# Fitting a nanobody to mosquito odorant-binding protein 7

How does a binder grip a surface where greasy side chains sit right beside charged ones? At this site on odorant-binding protein 7 from mosquitoes (Culicidae), helices and loops display leucine, isoleucine and proline among lysine, arginine and acidic residues. A binder has to cover the nonpolar groups without leaving the polar ones stranded away from water.

The target sequence: MLHEICIAESGASEELLRTCLGGTVPEDPASKCYIHCLFDKIDVVDEETGRILLDRLLYIIPDDVKQAVDHLTRECSHIVTPDKCETAYETVKCYFNAHDEVIKFCHLLVME

The starting nanobody (VHH), 112 residues long: EVQLVESGGGLVQAGGSLRLSCVASGITYDLIIMAWYRQPPGNERDWVATILDRYPSYADSVKGRFTVSRDNAKNTLYLQMNSLEPEDTATYYCWDFRSEIWGQGTLVTVSS

This is the structural model for those sequences.
Amino acid sequence: MLHEICIAESGASEELLRTCLGGTVPEDPASKCYIHCLFDKIDVVDEETGRILLDRLLYIIPDDVKQAVDHLTRECSHIVTPDKCETAYETVKCYFNAHDEVIKFCHLLVME
Amino acid sequence: EVQLVESGGGLVQAGGSLRLSCVASGITYDLIIMAWYRQPPGNERDWVATILDRYPSYADSVKGRFTVSRDNAKNTLYLQMNSLEPEDTATYYCWDFRSEIWGQGTLVTVSS
């Protein structure tokens, strides 16, 4: 129940999260912390810096997905801000610019 | 302390089915990502399947034949293996992503 856990922790609106289906990463503070919660629960957040390190998943994903994860990591893993929720938001924005299947990522955000 | 215990392995003829179970104990966090690996005799461990929250993914060699699932109330991960082939002969390991703990393994032998 990752979606339910992170809604409860962030207070994010499901309706605002669904705006990403129109190609926009939601910008309200609760949505940013929802995104951070997702990454934190799957253990890809570096606890010291708040960076998102998707390459931690390489050992547990199909080979055809590994190339995409490597690409996103190389393009977007440098992003750090003082606020961990903002770091997660900026990183997802980077993913949207670096990956052709924006809608697929949005389905992960809004699907339970 | 996290412990994973696999069961359900055995000898089966080609074309047969088995269901493996992995019971987790000592858990102090949400089990979000778990996986099955297998180690054929004399070879390295190969990834088989992952379940991330409720979303399964599979190695190409087992797609359509194997199904990963879990029962969160029992902290139990399952691997349903159908249409077994001799190449599926291996020790099957359950793995928890967050703790990085492995189970002891359960042997599956598929005879031709």

Residues are numbered sequentially along each chain, not by an antibody scheme. All structures and binding changes here come from a computational model that assesses predicted interfaces, and none is measured.

At the start, the binder's Trp47, Thr50, Trp95 and Phe97 surround the target's Ile60, while its CDR1 and CDR2 loops reach toward the target's N-terminus. Each candidate is built from, and compared with, the best design so far, called the baseline.

## Y55L + R98K

What happens when a CDR2 tyrosine becomes leucine and a CDR3 arginine becomes lysine?

Prediction: The pair is advantageous and becomes the baseline.

Tyr55 gives up a hydrogen bond to the backbone of the target's Glu112, and Leu55 finds no regular partner. Lys98 grazes the target's Asp43, where arginine had no stable contact, and the binder's Leu52 now rests against the target's Ile42. That added nonpolar contact may help, but neither change can be credited alone.

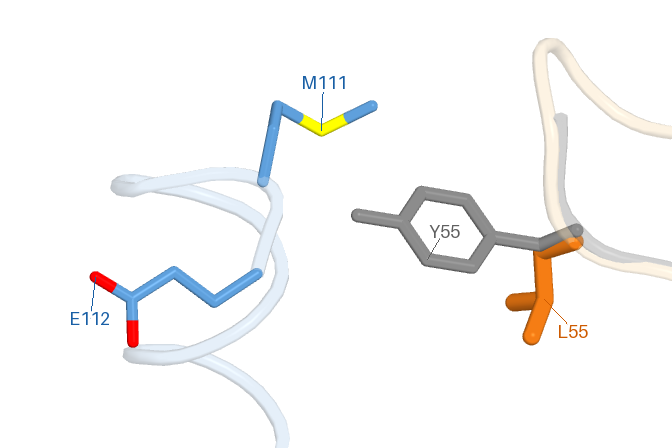
Y55L beside the target's Met111 and Glu112, with the old side chain gray, the new one orange and target residues blue. Throughout, dashed lines are the polar contacts of just the one model drawn; the discussion ignores those that don't recur across predictions.

## L52G

Can CDR2 do without the side chain of Leu52?

Prediction: Removing it is severely damaging.

The model can no longer place the binder reliably. Leucine covered the target's Ile42, whereas glycine offers no cover and makes the backbone more flexible. Either effect could be responsible.

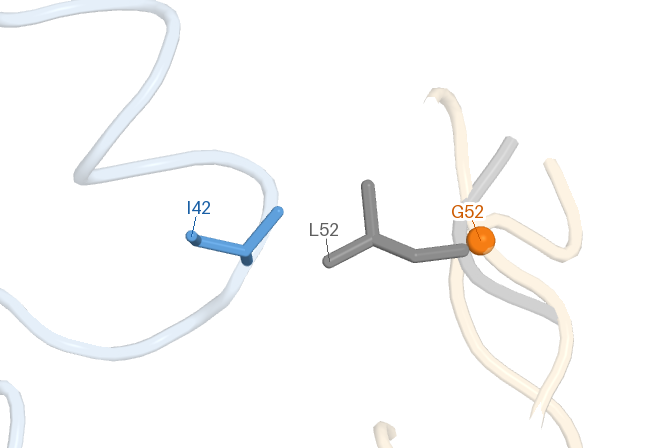
L52G near the target's Ile42, with the variant overlaid on the earlier design's pose.

## L52G + D53E

What if that glycine comes with a longer acid next door?

Prediction: This candidate is also heavily damaging.

In the baseline, the binder's Asp53 hydrogen-bonds to the backbone of the target's Leu2 and touches Leu2 and Met111. The variant has no dependable binding position. Since L52G does as much alone, we learn only that glutamate fails to rescue it.

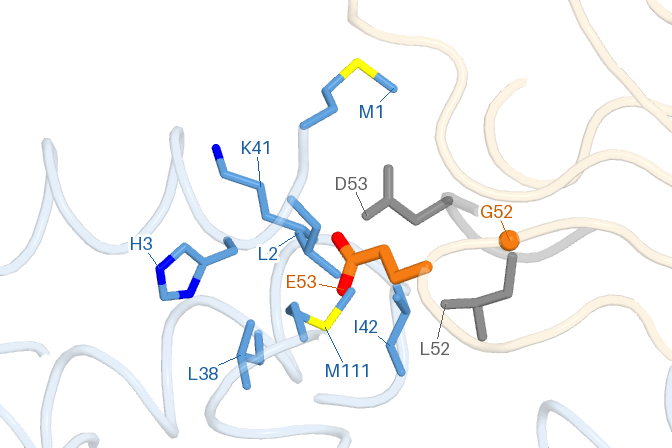
L52G + D53E overlaid on the earlier pose, near target residues including Leu2, Ile42 and Met111.

## D30G

How does glycine fare in place of Asp30 in CDR1?

Prediction: The change is tolerated, with about the same result, and the baseline stays.

Aspartate's contact with the target's Ile5 disappears, as does the one between the binder's Asp53 and the target's Met111. An acid is a poor partner for isoleucine, so there may have been little to lose.

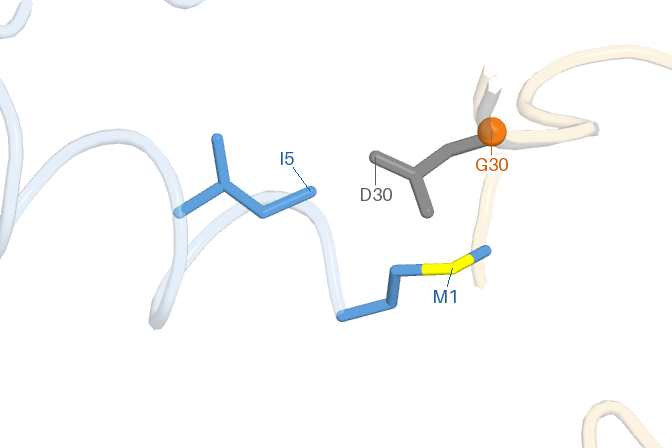
D30G beside the target's Met1 and Ile5.

## I33T + F97P

Does the interface accept threonine in CDR1 together with proline in CDR3?

Prediction: Together they are strongly damaging.

Ile33 lay against the target's Ile42 and Ile60, and Phe97 against its Asp43, Leu57 and Ile60. Threonine brings a hydroxyl into this greasy region, while proline removes the aromatic ring and constrains the loop. The binding geometry becomes uncertain, and either change could be the cause.

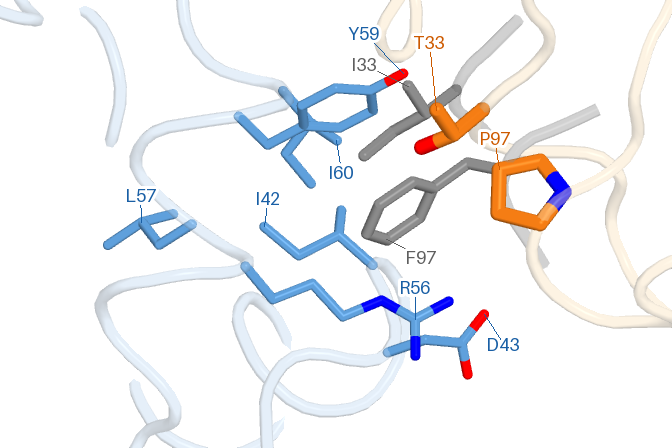
I33T + F97P among target residues including Ile42, Asp43, Leu57 and Ile60.

## I33Y + R54Q

What about tyrosine at position 33, with glutamine at 54 in CDR2?

Prediction: The combination proves very damaging.

No convincing complex emerges. The binder's Arg54 only brushed the target's Met1, whereas Ile33 met Ile42 and Ile60. Crowding by the bulky tyrosine is a plausible explanation, though the loss of arginine's charge may also count.

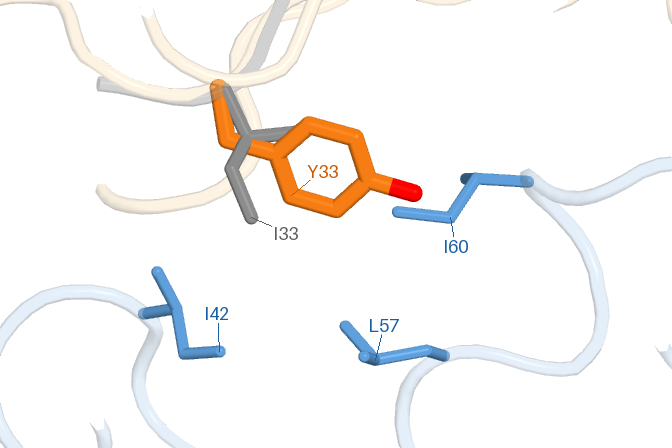
I33Y overlaid on the earlier pose, beside the target's Ile42, Leu57 and Ile60.

## I33M

Can methionine stand in for Ile33?

Prediction: Even alone, this change is severely damaging.

The model loses its clear placement of the binder. Methionine is nonpolar like isoleucine, but longer, unbranched and more flexible. The space beside the target's Ile42 and Ile60 therefore seems to select for shape as well as greasiness.

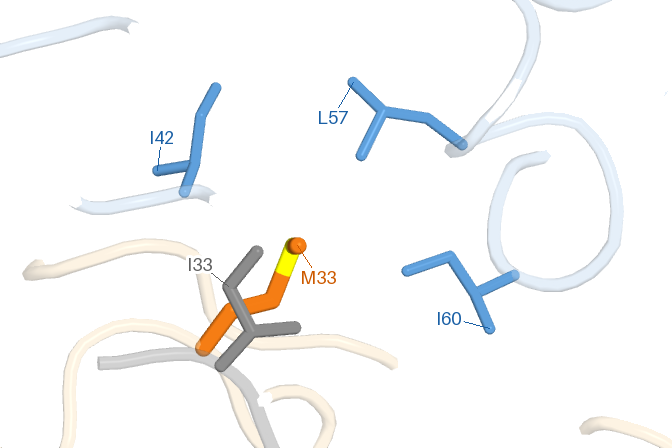
I33M beside the target's Ile42, Leu57 and Ile60.

## I32S + I33M

Does a neighboring serine alter the picture for that methionine?

Prediction: The candidate remains badly damaging.

Serine replaces the isoleucine that leaned on the target's Leu2, and again no trustworthy arrangement appears. I33M is sufficient for that outcome, so serine's own effect is hidden.

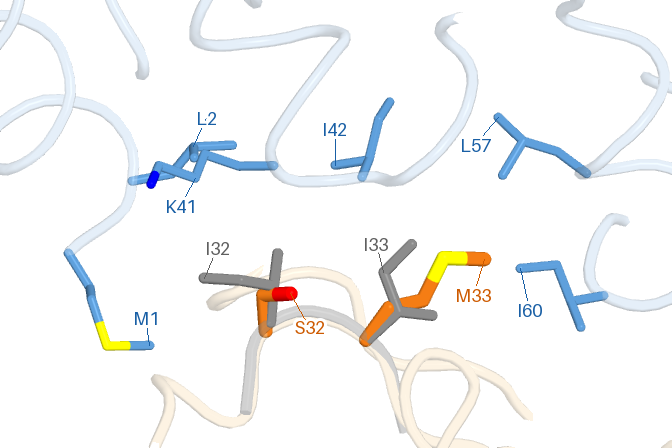
I32S + I33M overlaid on the earlier pose, near target residues including Leu2, Ile42 and Ile60.

## D30Y + I32M

How do two longer side chains fare in CDR1?

Prediction: They are damaging, and the baseline holds.

Tyr30 keeps the contact with the target's Ile5 and adds Met1, which the binder's Asp53 also reaches. Met32 extends beyond the target's Leu2 to Lys41 and Ile42. These contacts do not explain the decline, a reminder that touching more of the target need not mean fitting it better.

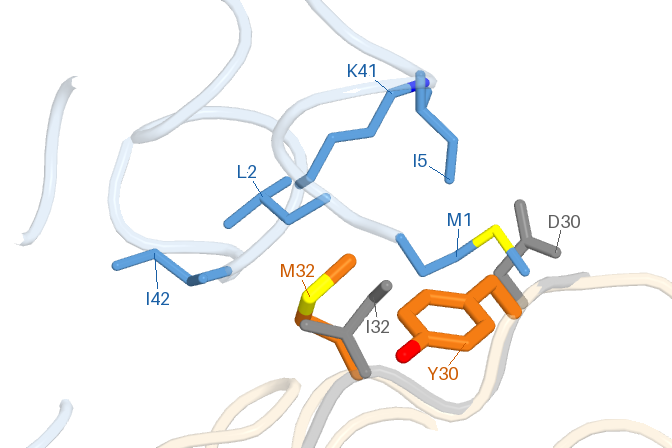
D30Y + I32M with the target's Met1, Leu2, Ile5, Lys41 and Ile42.

## K98M

What follows when Lys98 in CDR3 becomes methionine?

Prediction: The effect is strongly damaging.

Lysine made only glancing contact with the target's Asp43, yet the variant cannot be positioned with any certainty. Methionine has similar reach but no charge, so attraction to that aspartate may matter. The light contact alone does not account for so large a loss.

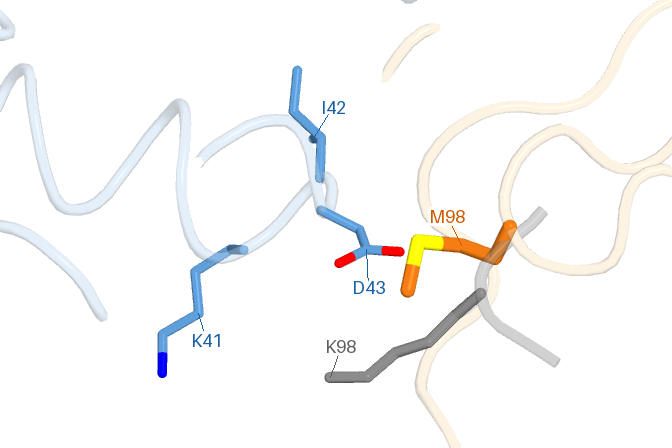
K98M near the target's Lys41, Ile42 and Asp43.

## I32T

Is threonine a workable substitute for Ile32?

Prediction: This single change is highly damaging.

Threonine keeps isoleucine's branching but is shorter and polar, and the modelled binding mode becomes unreliable. The target's Leu2, which Ile32 covered, probably needs a nonpolar partner.

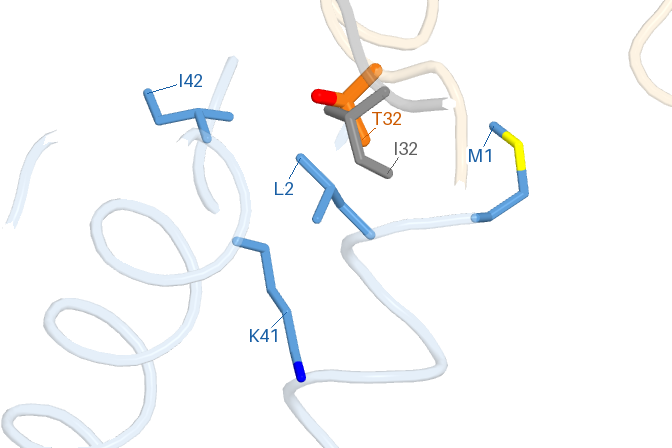
I32T near the target's Met1, Leu2, Lys41 and Ile42.

## L52I + Y58V

What do isoleucine at 52 and valine at 58 do for CDR2?

Prediction: An advantageous result makes this the new baseline.

Ile52 touches the target's Ile42 more lightly than leucine did, and Val58 skims the target's Pro62 just as tyrosine did. The binder's Asp53 loses Met111, and its Asp60 comes near the target's Asp63, a potentially repulsive pairing. None of this explains the gain. Both new residues are β-branched and might steady the local backbone, but their effects are not separated.

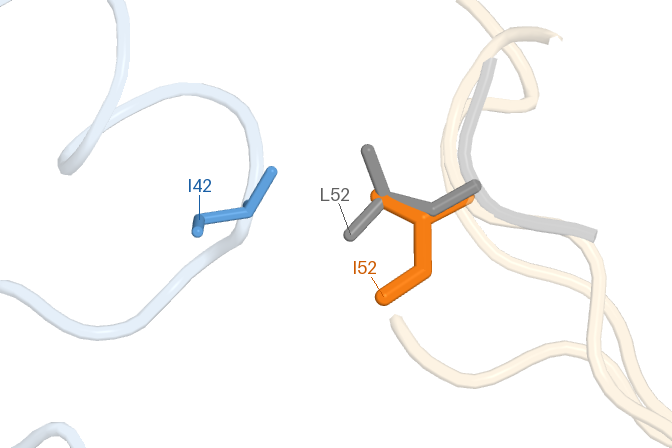
L52I beside the target's Ile42.

## D30E + F97Y

How does the design respond to a longer acid at 30 and an added hydroxyl at 97?

Prediction: These conservative changes are damaging and are not kept.

Glu30 still meets the target's Ile5. Tyr97 retains the target's Asp43 and Ile60 but loses Leu57. The hydroxyl may sit poorly near that leucine, although glutamate could share the blame.

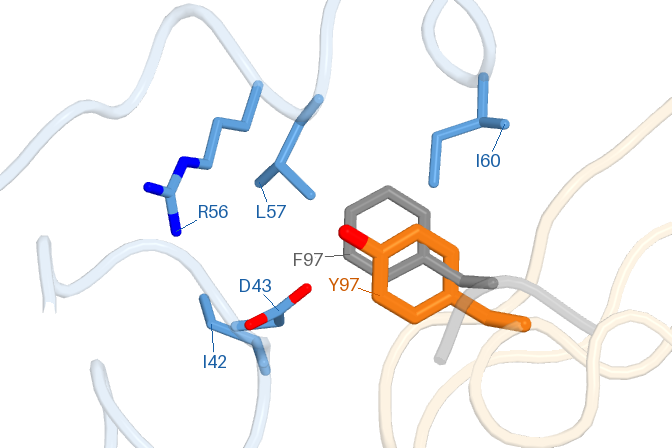
F97Y among the target's Ile42, Asp43, Arg56, Leu57 and Ile60.

## S57F

What happens when Ser57 in CDR2 becomes phenylalanine?

Prediction: The change is advantageous and joins the baseline.

Serine reached only the target's Pro62, while phenylalanine spans Pro62 and Val65. Aromatic rings sit well against proline, and covering the neighboring valine likely buries more nonpolar surface.

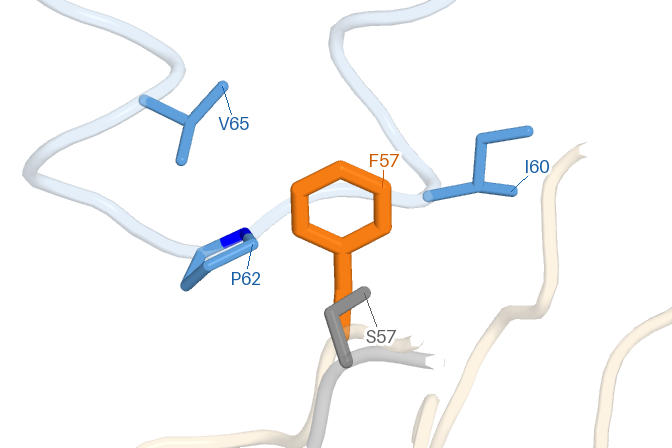
S57F with the target's Ile60, Pro62 and Val65.

## I52F + F57G

What if phenylalanine goes to position 52 and glycine to 57?

Prediction: The rearrangement is damaging, so the baseline stands.

Ile52 only grazed the target's Ile42 and Leu57, whereas Phe52 presses against Leu57, Ile60 and Ile61. Gly57, however, loses Val65 and scarcely reaches Pro62. Elsewhere, the binder's Asp53 gains the target's Met1, while Arg54 loses Met111 and Trp95 loses Tyr59. Giving up the ring at 57 probably costs something, which leaves Phe52's own worth unclear.

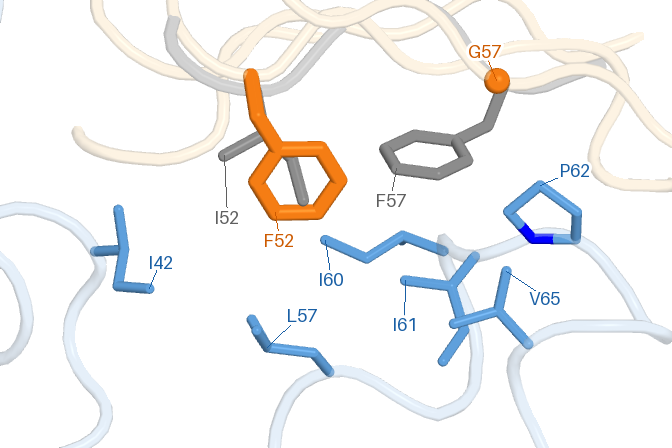
I52F + F57G among target residues including Leu57, Ile60, Ile61, Pro62 and Val65.

## I33V

How does valine do in place of Ile33?

Prediction: Trimming this side chain is advantageous, and the change is kept.

In the current baseline, Ile33 contacts the target's Ile42. Valine preserves that contact, and the binder's Phe97 gains the target's Arg56. Valine is compact, β-branched and nonpolar, a combination that methionine, tyrosine and threonine each lack. Its smaller size may let neighboring groups settle closer.

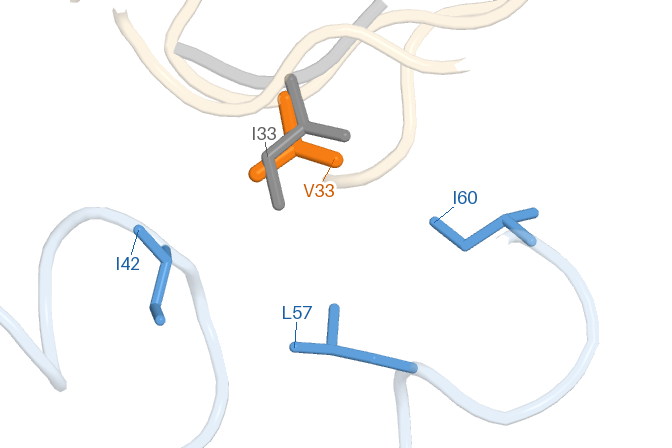
I33V beside the target's Ile42, Leu57 and Ile60.

## The resulting design

The best design carries I33V + L52I + Y55L + S57F + Y58V + R98K. It is predicted to be far better than the start, with a confidently modelled interface.

Its sequence: EVQLVESGGGLVQAGGSLRLSCVASGITYDLIVMAWYRQPPGNERDWVATIIDRLPFVADSVKGRFTVSRDNAKNTLYLQMNSLEPEDTATYYCWDFKSEIWGQGTLVTVSS

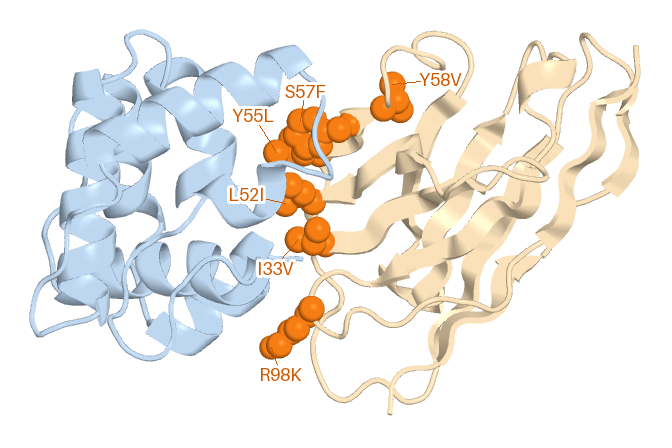
The whole final complex, with the target pale blue, the binder pale orange and side chains that differ from the start shown as orange spheres.

## What this target wants

The predictions favor a largely nonpolar grip around the target's Ile60, supplied by the binder's Tyr37, Trp47, Thr50, Trp95 and Phe97. The binder's Thr50 and Asp53 add hydrogen bonds to the target backbone at Ile60 and Leu2. Several of these residues were never varied, so their roles rest on the modelled structure alone.

Around that core, the favored binder has isoleucine at 32 against the target's Leu2, valine at 33 against Ile42, and an aromatic ring at 57 over Pro62 and Val65. It keeps a branched aliphatic residue at 52, phenylalanine at 97 and a positive charge at 98. Leu55, which ends up against the target's Leu108, and Val58 are supported only as members of pairs. Position 30 can lose its side chain at little predicted cost.

The predictions argue against methionine at 33 or 98, threonine at 32 and glycine at 52. Less certainly, they also disfavor bulky or polar residues at 33, and proline or tyrosine at 97. Above all, they favor matching side-chain shape to the target's nonpolar patches over simply adding contacts.